The target was a DUF4231 domain-containing protein from Enterobacterales, and the sequence used may represent a single domain of it. Its binding site was long and mostly helical, with an aromatic patch at one end, a lysine-rich stretch beside it, and a hydrophobic surface running out to a loop.

Target sequence: MYKLTKIVEMTNLKITKMKSKVRNTKRKAITFRVLSLSLATLTTIFVGVGSEHLYFPFLPLITSAFLTLMVGLESYFSFQEQWNRQKFTLLKLYQLQNKLTLSDPNDSFEKEVLDSYVKEYLSIWDNDLSTWEKIQNQRNNNSKNENKP

Starting design, a 94-residue minibinder: SEELEMELMDILEDFQDDVVDDFLDLFFEFLAELAEVFEEGEKSGDEDEAIKKIAKLIVKYVIKLLDKFIKRLADFRNEVAETVELFEELEENQ

Folding the sequences together gives this model.
């Protein structure tokens, strides 16, 4: 009972936090994507119109510089990939929450069942950390002659 | 120690989120001031003056971003240090 109550409590807290992270990362992914597309469109229009028809002939240079910055930041922070990671982890947390909610309270004191819930909870976070590390790191096959498994 | 790694990842992710939020806030503020510089340049017709004002504006906002980043970095350092100390105490008591 005490251990089951703890795992339910922890799962609910993590769901709440992960929901916020998913929303924030989604907003950033969309914002940088919209900015990049807008800047690319403006750059193309300014180049196509020609400098003789612009109040400031250097406008394509400015919009191109900002486009490069937004694309660079989007690539460095990997907002789309982090958003996908967070959604997957949230889905796994919802699946665990459903299992905990559907558990018979009398059966929830069985050690084997409770241990399986704890193991599942920990595995969700092990997978999340592993995915996060893969996103942060790129395998550098060019710097070493590593044999592939 | 996997719980420590998870907590440190969370702290790092929150730090990155805050830095990106600060950058976006300052970028949109910069765009608003940049529009004023373009309007002034259009009225005066002095392209060289507009370029100088844009350069000064960029420096202003780089300094603002660095100031915000330094504050975020200090908060990040403190949070990491506190978290590591807490987990070291828990390991000693096991």
């Amino acid at each position: 009972m005490y251990k089951l109550t703890k795992i339910v409590e922890m799962t609910n807290l993590k769901i709440t936090k992960m929901k916020s992270k998913v929303r924030n990362t989604k907003r950033k992914a969309i914002t940088f994507r919209v900015l990049s597309l807008s800047l690319a469109t403006l750059t193309t229009i300014f180049v196509g119109v020609g400098s003789e028809h612009l109040y400031f002939p250097f406008l394509p240079l400015i919009t191109s510089a900002f486009l490069t910055l937004m694309v660079g930041l989007e690539s460095y922070f990997s907002f789309q990939e982090q958003w996908n990671r967070q959604k997957f982890t949230l889905l796994k947390l919802y699946q665990l929450q459903n299992k905990l909610t559907l558990s018979d309270p009398n059966d929830s004191f069985e050690k084997e069942v409770l241990d399986s819930y704890v193991k599942e909870y920990l595995s969700i976070w092990d997978n999340d950390l592993s995915t996060w590390e893969k996103i942060q790191n790129q395998r550098n096959n060019n710097s070493k002659n590593e044999n592939k498994p | 120690s996997e719980e420590l790694e998870m907590e440190l990842m969370d702290i790092l992710e929150d730090f990155q989120d805050d830095v990106v939020d600060d950058f976006l806030d300052l970028f949109f503020e910069f765009l608003a001031e940049l529009a004023e510089v373009f309007e002034e340049g259009e009225k005066s017709g002095d392209e060289d003056e507009a370029i100088k004002k844009i350069a000064k504006l960029i420096v202003k906002y780089v300094i603002k971003l660095l100031d915000k980043f330094i504050k975020r970095l200090a908060d990040f350092r403190n949070e990491v240090a506190e978290t590591v100390e807490l987990f070291e105490e828990l390991e000693e008591n096991q």

All structures and changes in binding described here came from computation, not measurement. The binder laid its first helix along the site, and its second helix touched the target's Phe58. Each step placed mutations in the running best, initially the starting design, and was compared with it.

In the first step's variant, with Phe38 to Trp and Gly41 to Lys, predicted recognition of the target was poorer. Phe38 had packed against the target's Phe56, Phe58 and Leu59. Tryptophan kept only Phe56 and, like the new lysine, met Tyr55, while the binder's Ile51 lost Phe58. The larger ring may have fitted this hydrophobic cluster badly.

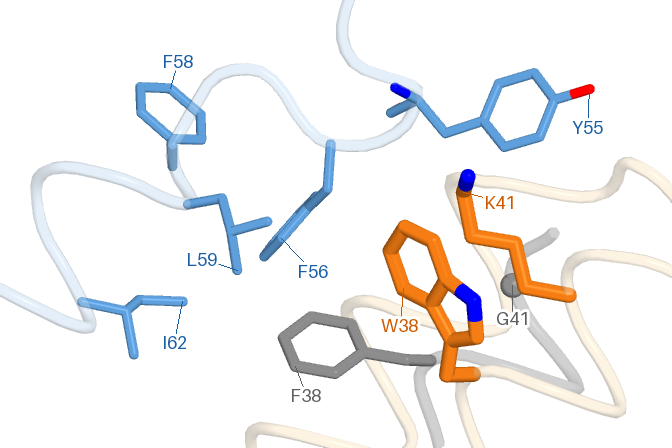
Phe38 to Trp and Gly41 to Lys near the target's Tyr55, Phe56 and Phe58, with old side chains gray, new ones orange and target residues blue. Each close-up shows one of several predicted models, with close polar atoms joined by dashes; a bond that most other predictions lack is treated as absent in the text.

The complex bearing Glu3 to Met and Met9 to Phe was predicted to be tighter, and this variant became the running best. Phe9 kept methionine's partners, the target's Leu129 and Trp132, plausibly offering them a flatter, more rigid surface. Met3 only grazed the target. Nearby, the binder's Met6 gained Tyr121 and its Glu7 paired with Lys14, although Leu12 lost Trp132. Neither mutation could be credited alone.

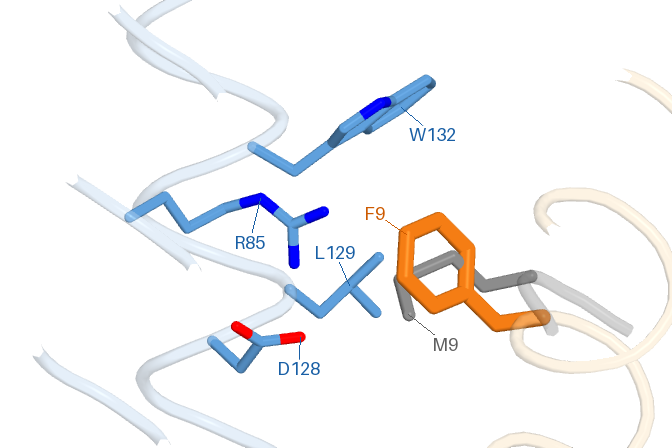
Met9 to Phe beside the target's Leu129 and Trp132.

Given Asp17 to Glu, Phe38 to Leu and Glu42 to Ile, predicted binding stayed level, so the running best stood. Glu17 kept a backbone hydrogen bond to the target's Lys28 but not the salt bridge. Leu38 held Phe56 and Phe58 without Leu59, and Ile42 added packing on Phe56. Small losses and gains may have cancelled.

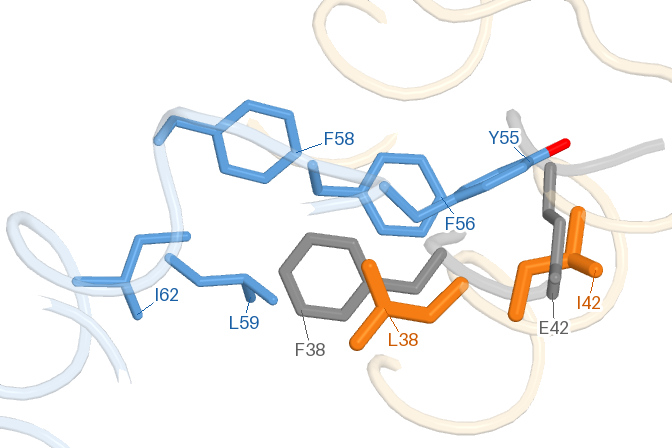
Phe38 to Leu and Glu42 to Ile by the target's Tyr55, Phe56 and Phe58.

In the Glu13 to Tyr and Val20 to Thr variant, modelled recognition was poorer. Glu13 had formed salt bridges with the target's Lys21 and Arg85, which neutral tyrosine could not replace, though it hydrogen-bonded to Thr25 and Gln86. Thr20 hydrogen-bonded to Lys28 but lost Phe32, and its hydroxyl probably suited the surrounding phenylalanines less than valine's methyl had.

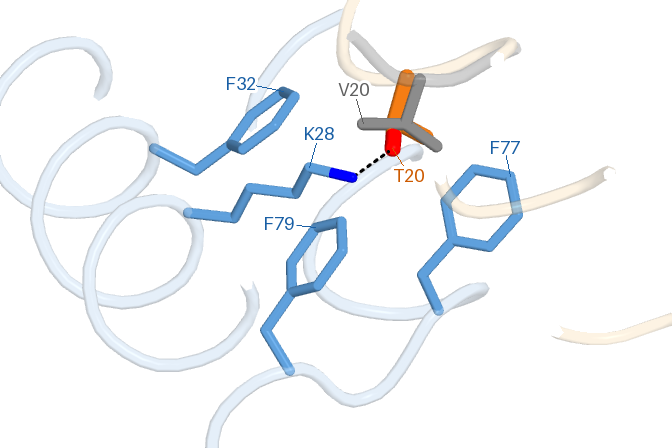
Val20 to Thr among the target's Lys28, Phe32, Phe77 and Phe79.

With Glu2 to Ser and Ile54 to Trp, the complex was likely no different in strength from the running best, which was retained. Serine removed a negative charge near the target's Asp126, and Trp54 reached Phe56 and Ile62 as well as Phe58. However, the binder's Phe38 lost Phe58, so the tryptophan perhaps traded one contact for another.

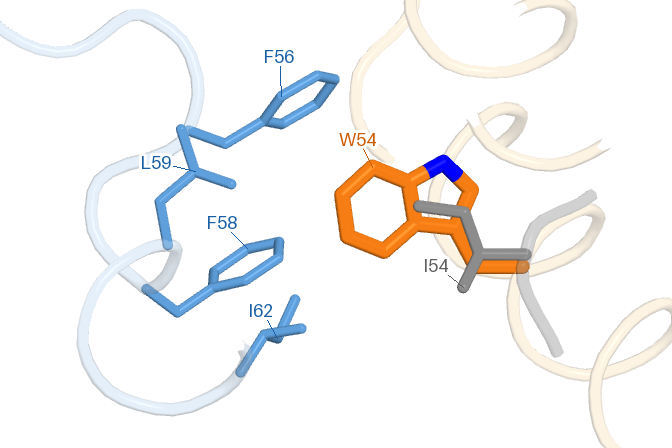
Ile54 to Trp against the target's Phe56, Phe58 and Ile62.

Computed binding held level after Met6 to Tyr, Leu34 to Ile and Val37 to Ile, and these were not adopted. Tyr6 kept the target's Trp125 but lost Tyr121, while the binder's Met3 settled on Leu122. Neither isoleucine made a lasting contact with the target.

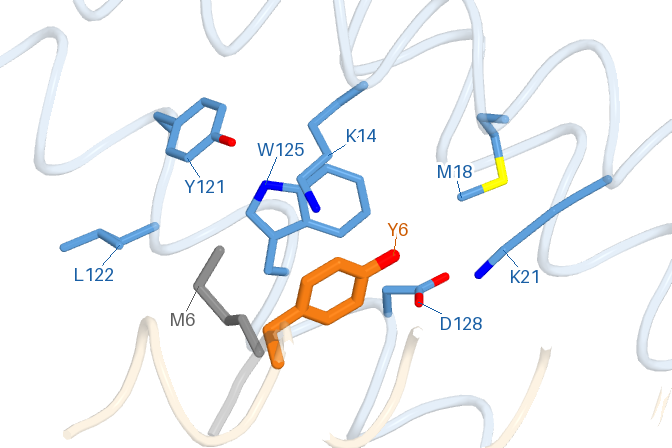
Met6 to Tyr near the target's Tyr121, Leu122 and Trp125.

In the variant with Glu13 to Asp and Lys43 to Tyr, recognition was predicted to be poorer. Asp13 kept the salt bridge to the target's Lys21 but lost Arg85 and Gln86, suggesting that glutamate's length mattered along with its charge. Lys43 had only brushed Tyr55, and its replacement found no steady partner.

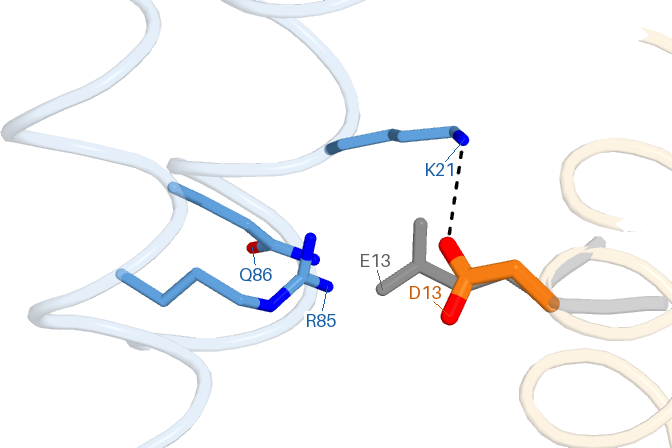
Glu13 to Asp facing the target's Lys21, Arg85 and Gln86.

The complex carrying Asp10 to Tyr, Asp21 to Phe and Leu31 to Ile was likely far looser. The aspartates had paired with the target's Lys17, Lys21 and Lys28. Those salt bridges vanished, as did the one from the binder's Asp14 to Lys17. Tyr10 packed on Trp125, Phe21 on Asn24, Arg27 and Lys28, and Ile31 on Phe66, but packing apparently could not replace charge pairing.

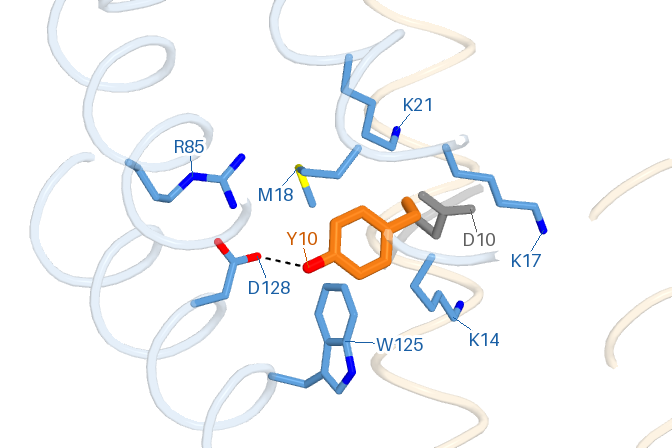
Asp10 to Tyr near the target's Lys17, Lys21, Trp125 and Asp128.

Predicted binding dropped with Leu24 to Ile and Phe27 to Leu. Ile24 kept the target's Phe32 but lost Thr31. Phe27 had spanned Leu35, Phe66 and Met70, whereas leucine reached only Met70. Both replacements were hydrophobic, so size and shape were the probable causes.

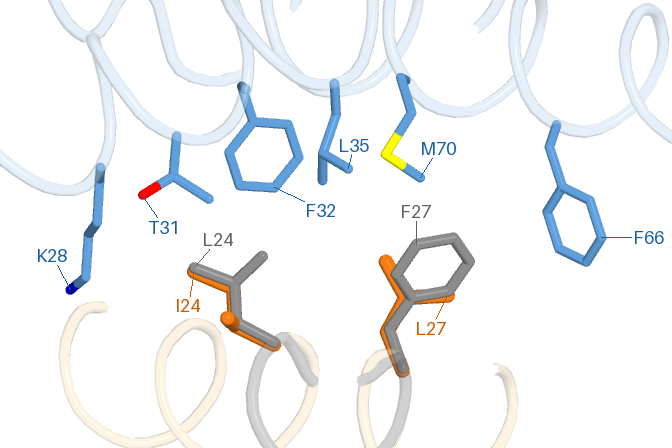
Phe27 to Leu and Leu24 to Ile by the target's Thr31, Phe32, Leu35, Phe66 and Met70.

In the Asp14 to Ser and Phe27 to Glu variant, predicted recognition was much poorer, and the binder could not be placed reliably on the target. No new contacts could therefore be read. Serine lacked the charge that had paired with the target's Lys17, and glutamate put a charge where a ring had met nonpolar side chains. Either could have been costly.

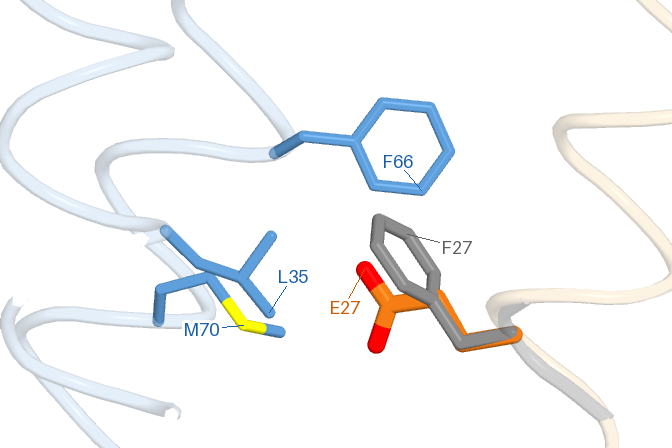
Phe27 to Glu with the target's Leu35, Phe66 and Met70.

The complex with Phe9 to Ile and Phe38 to Tyr was expected to be looser. Ile9 still touched the target's Leu129 and Trp132, but the binder's Glu13 lost its hydrogen bond to Gln86. Tyr38 repeated tryptophan's pattern, leaving Phe58 and Leu59 and meeting Tyr55, which hinted that the cluster disfavored larger rings bearing polar groups.

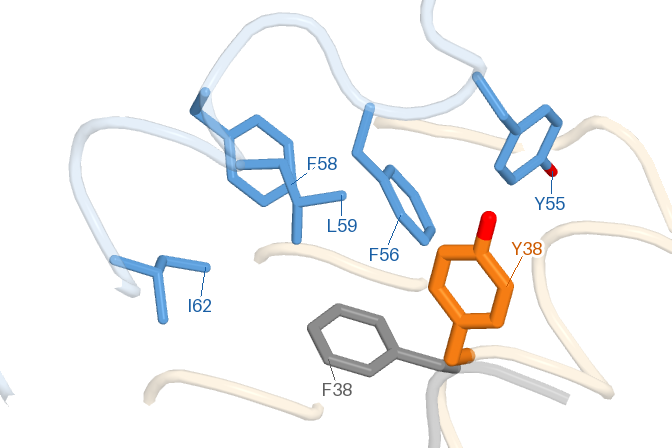
Phe38 to Tyr beside the target's Tyr55, Phe56, Phe58 and Leu59.

Given Phe38 to Leu and Ile51 to Glu, modelled binding stayed level, and the running best remained. Leucine again held the target's Phe56 and Phe58. Glu51 still packed on Phe58, presumably through the nonpolar stem of its side chain.

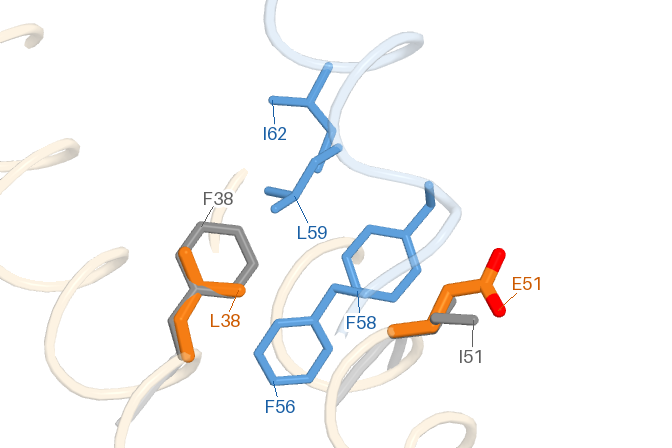
Phe38 to Leu and Ile51 to Glu around the target's Phe56 and Phe58.

In the Asp14 to Asn and Leu31 to Asn variant, computed recognition was far poorer. Asn14, similar in shape but uncharged, lost the salt bridge to the target's Lys17, and the binder's Asp10 lost that partner too. Position 31 only skimmed Phe66 before and after. The contacts thus pointed to lost charge pairing, although a polar Asn31 might also have unsettled the binder's fold.

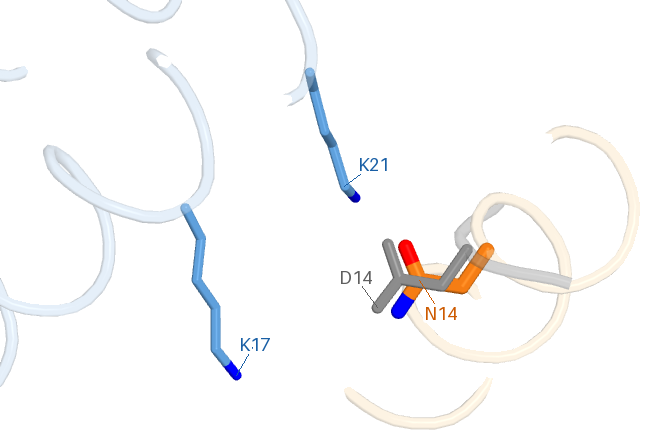
Asp14 to Asn near the target's Lys17 and Lys21.

The complex bearing Met6 to Gln and Val20 to Ala was likely much looser. Gln6 kept the target's Trp125 but lost Tyr121, a loss tolerated earlier with tyrosine. Ala20 no longer reached Phe32 or Phe79, probably leaving a gap among the rings, though glutamine's polarity may have contributed.

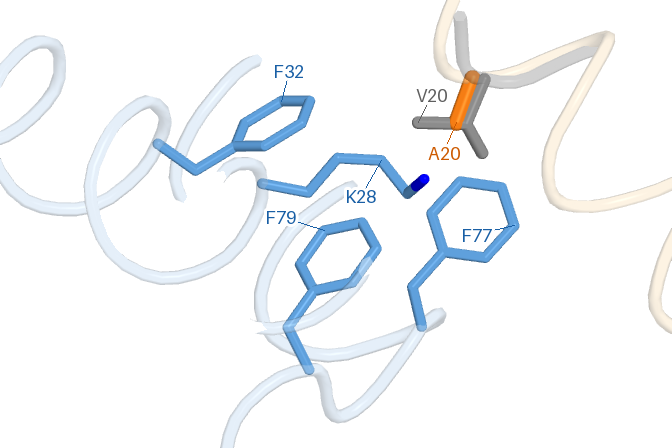
Val20 to Ala among the target's Lys28, Phe32, Phe77 and Phe79.

Predicted binding fell with Phe23 to Ala, Phe38 to Leu and Ala50 to Val. Phe23 had packed against the target's Phe32, Leu69, Met70 and Leu73, and alanine reached none of them. Val50 gained packing on Phe56. Since Leu38 had been tolerated before, the missing ring at position 23 was the likeliest cause.

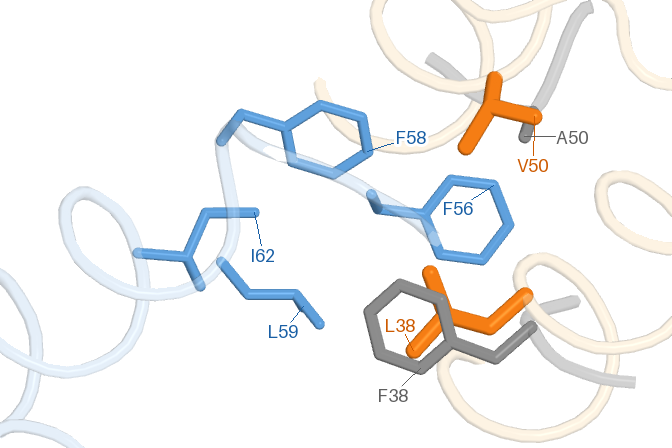
Phe38 to Leu and Ala50 to Val by the target's Phe56 and Phe58.

In the Met6 to Val and Phe28 to Met variant, predicted recognition was intact but no better, so the running best was kept. Val6 retained the target's Trp125, and the binder's Met3 took over Tyr121 and added Leu122. Met28 held Leu35 but lost Thr31. Neighboring contacts seemingly made up for the smaller side chains.

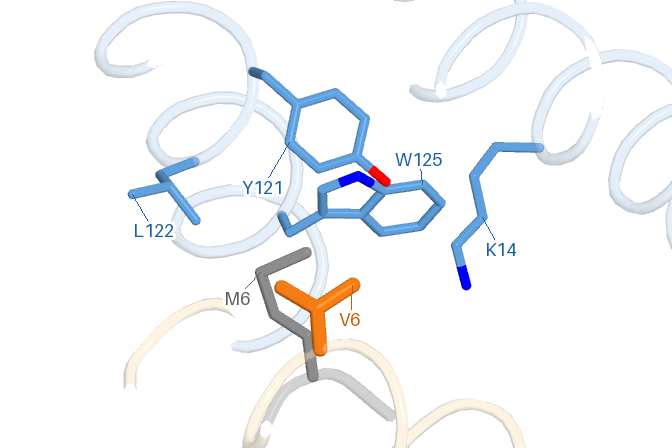
Met6 to Val near the target's Tyr121, Leu122 and Trp125.

The complex with Met6 to Tyr, Phe30 to Met and Leu90 to Glu was predicted to be tighter, and these mutations were kept. Tyr6 packed on the target's Trp125 and Asp126 in place of Trp125 and Tyr121. Met30 preserved the contact with Phe66, which the binder's Leu34 now joined, while position 90 stayed clear of the target. Tyr6 had brought no gain with other mutations earlier, and the contacts did not reveal which change helped.

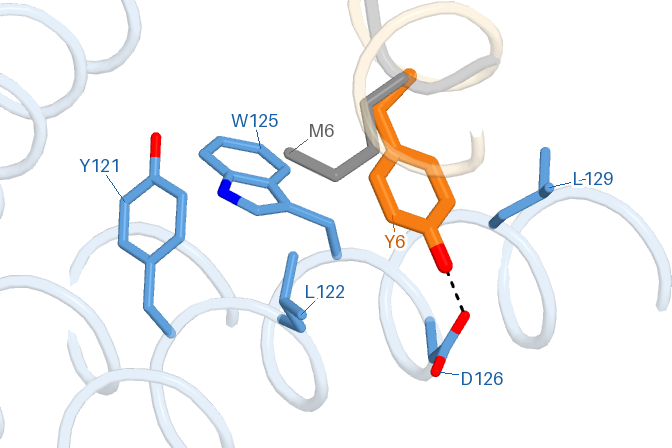
Met6 to Tyr beside the target's Trp125 and Asp126.

This variant was the overall best, with a confidently modelled interface and better predicted binding than the start. It carried Glu3 to Met, Met6 to Tyr, Met9 to Phe, Phe30 to Met and Leu90 to Glu.

Final design: SEMLEYELFDILEDFQDDVVDDFLDLFFEMLAELAEVFEEGEKSGDEDEAIKKIAKLIVKYVIKLLDKFIKRLADFRNEVAETVELFEEEEENQ

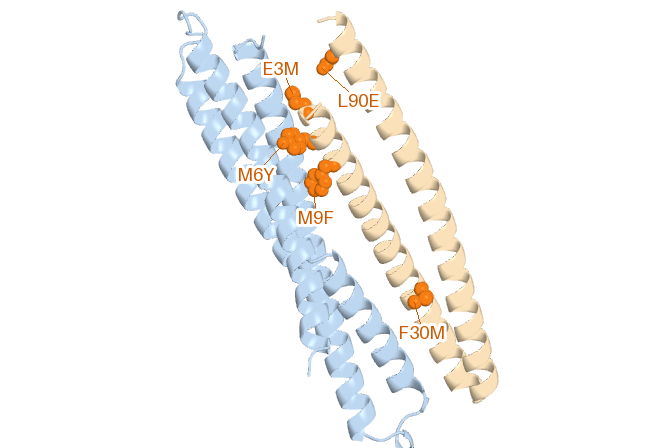
The final complex, with the target pale blue, the binder pale orange and side chains differing from the start as orange spheres.

The predictions favored a long helix whose chemistry changed along the site, although mutations always came in groups, so individual roles remained inferences. Against the target's Trp125, Leu129 and Trp132, they favored Phe at binder position 9 and accepted Tyr, Met or Val at 6. Opposite the target's lysines and Arg85, they favored acids: Asp10, Asp14, Asp21 and a full-length Glu13. The hydrophobic middle was best matched by the binder's Val20, Phe23, Leu24 and Phe27, with Leu retained at 31. At the target's Phe56 and Phe58, position 38 accepted Phe or Leu. The changes to avoid, by these predictions, were neutralizing those acids, shortening Glu13, making the central hydrophobic side chains smaller or polar, and placing Trp or Tyr at 38.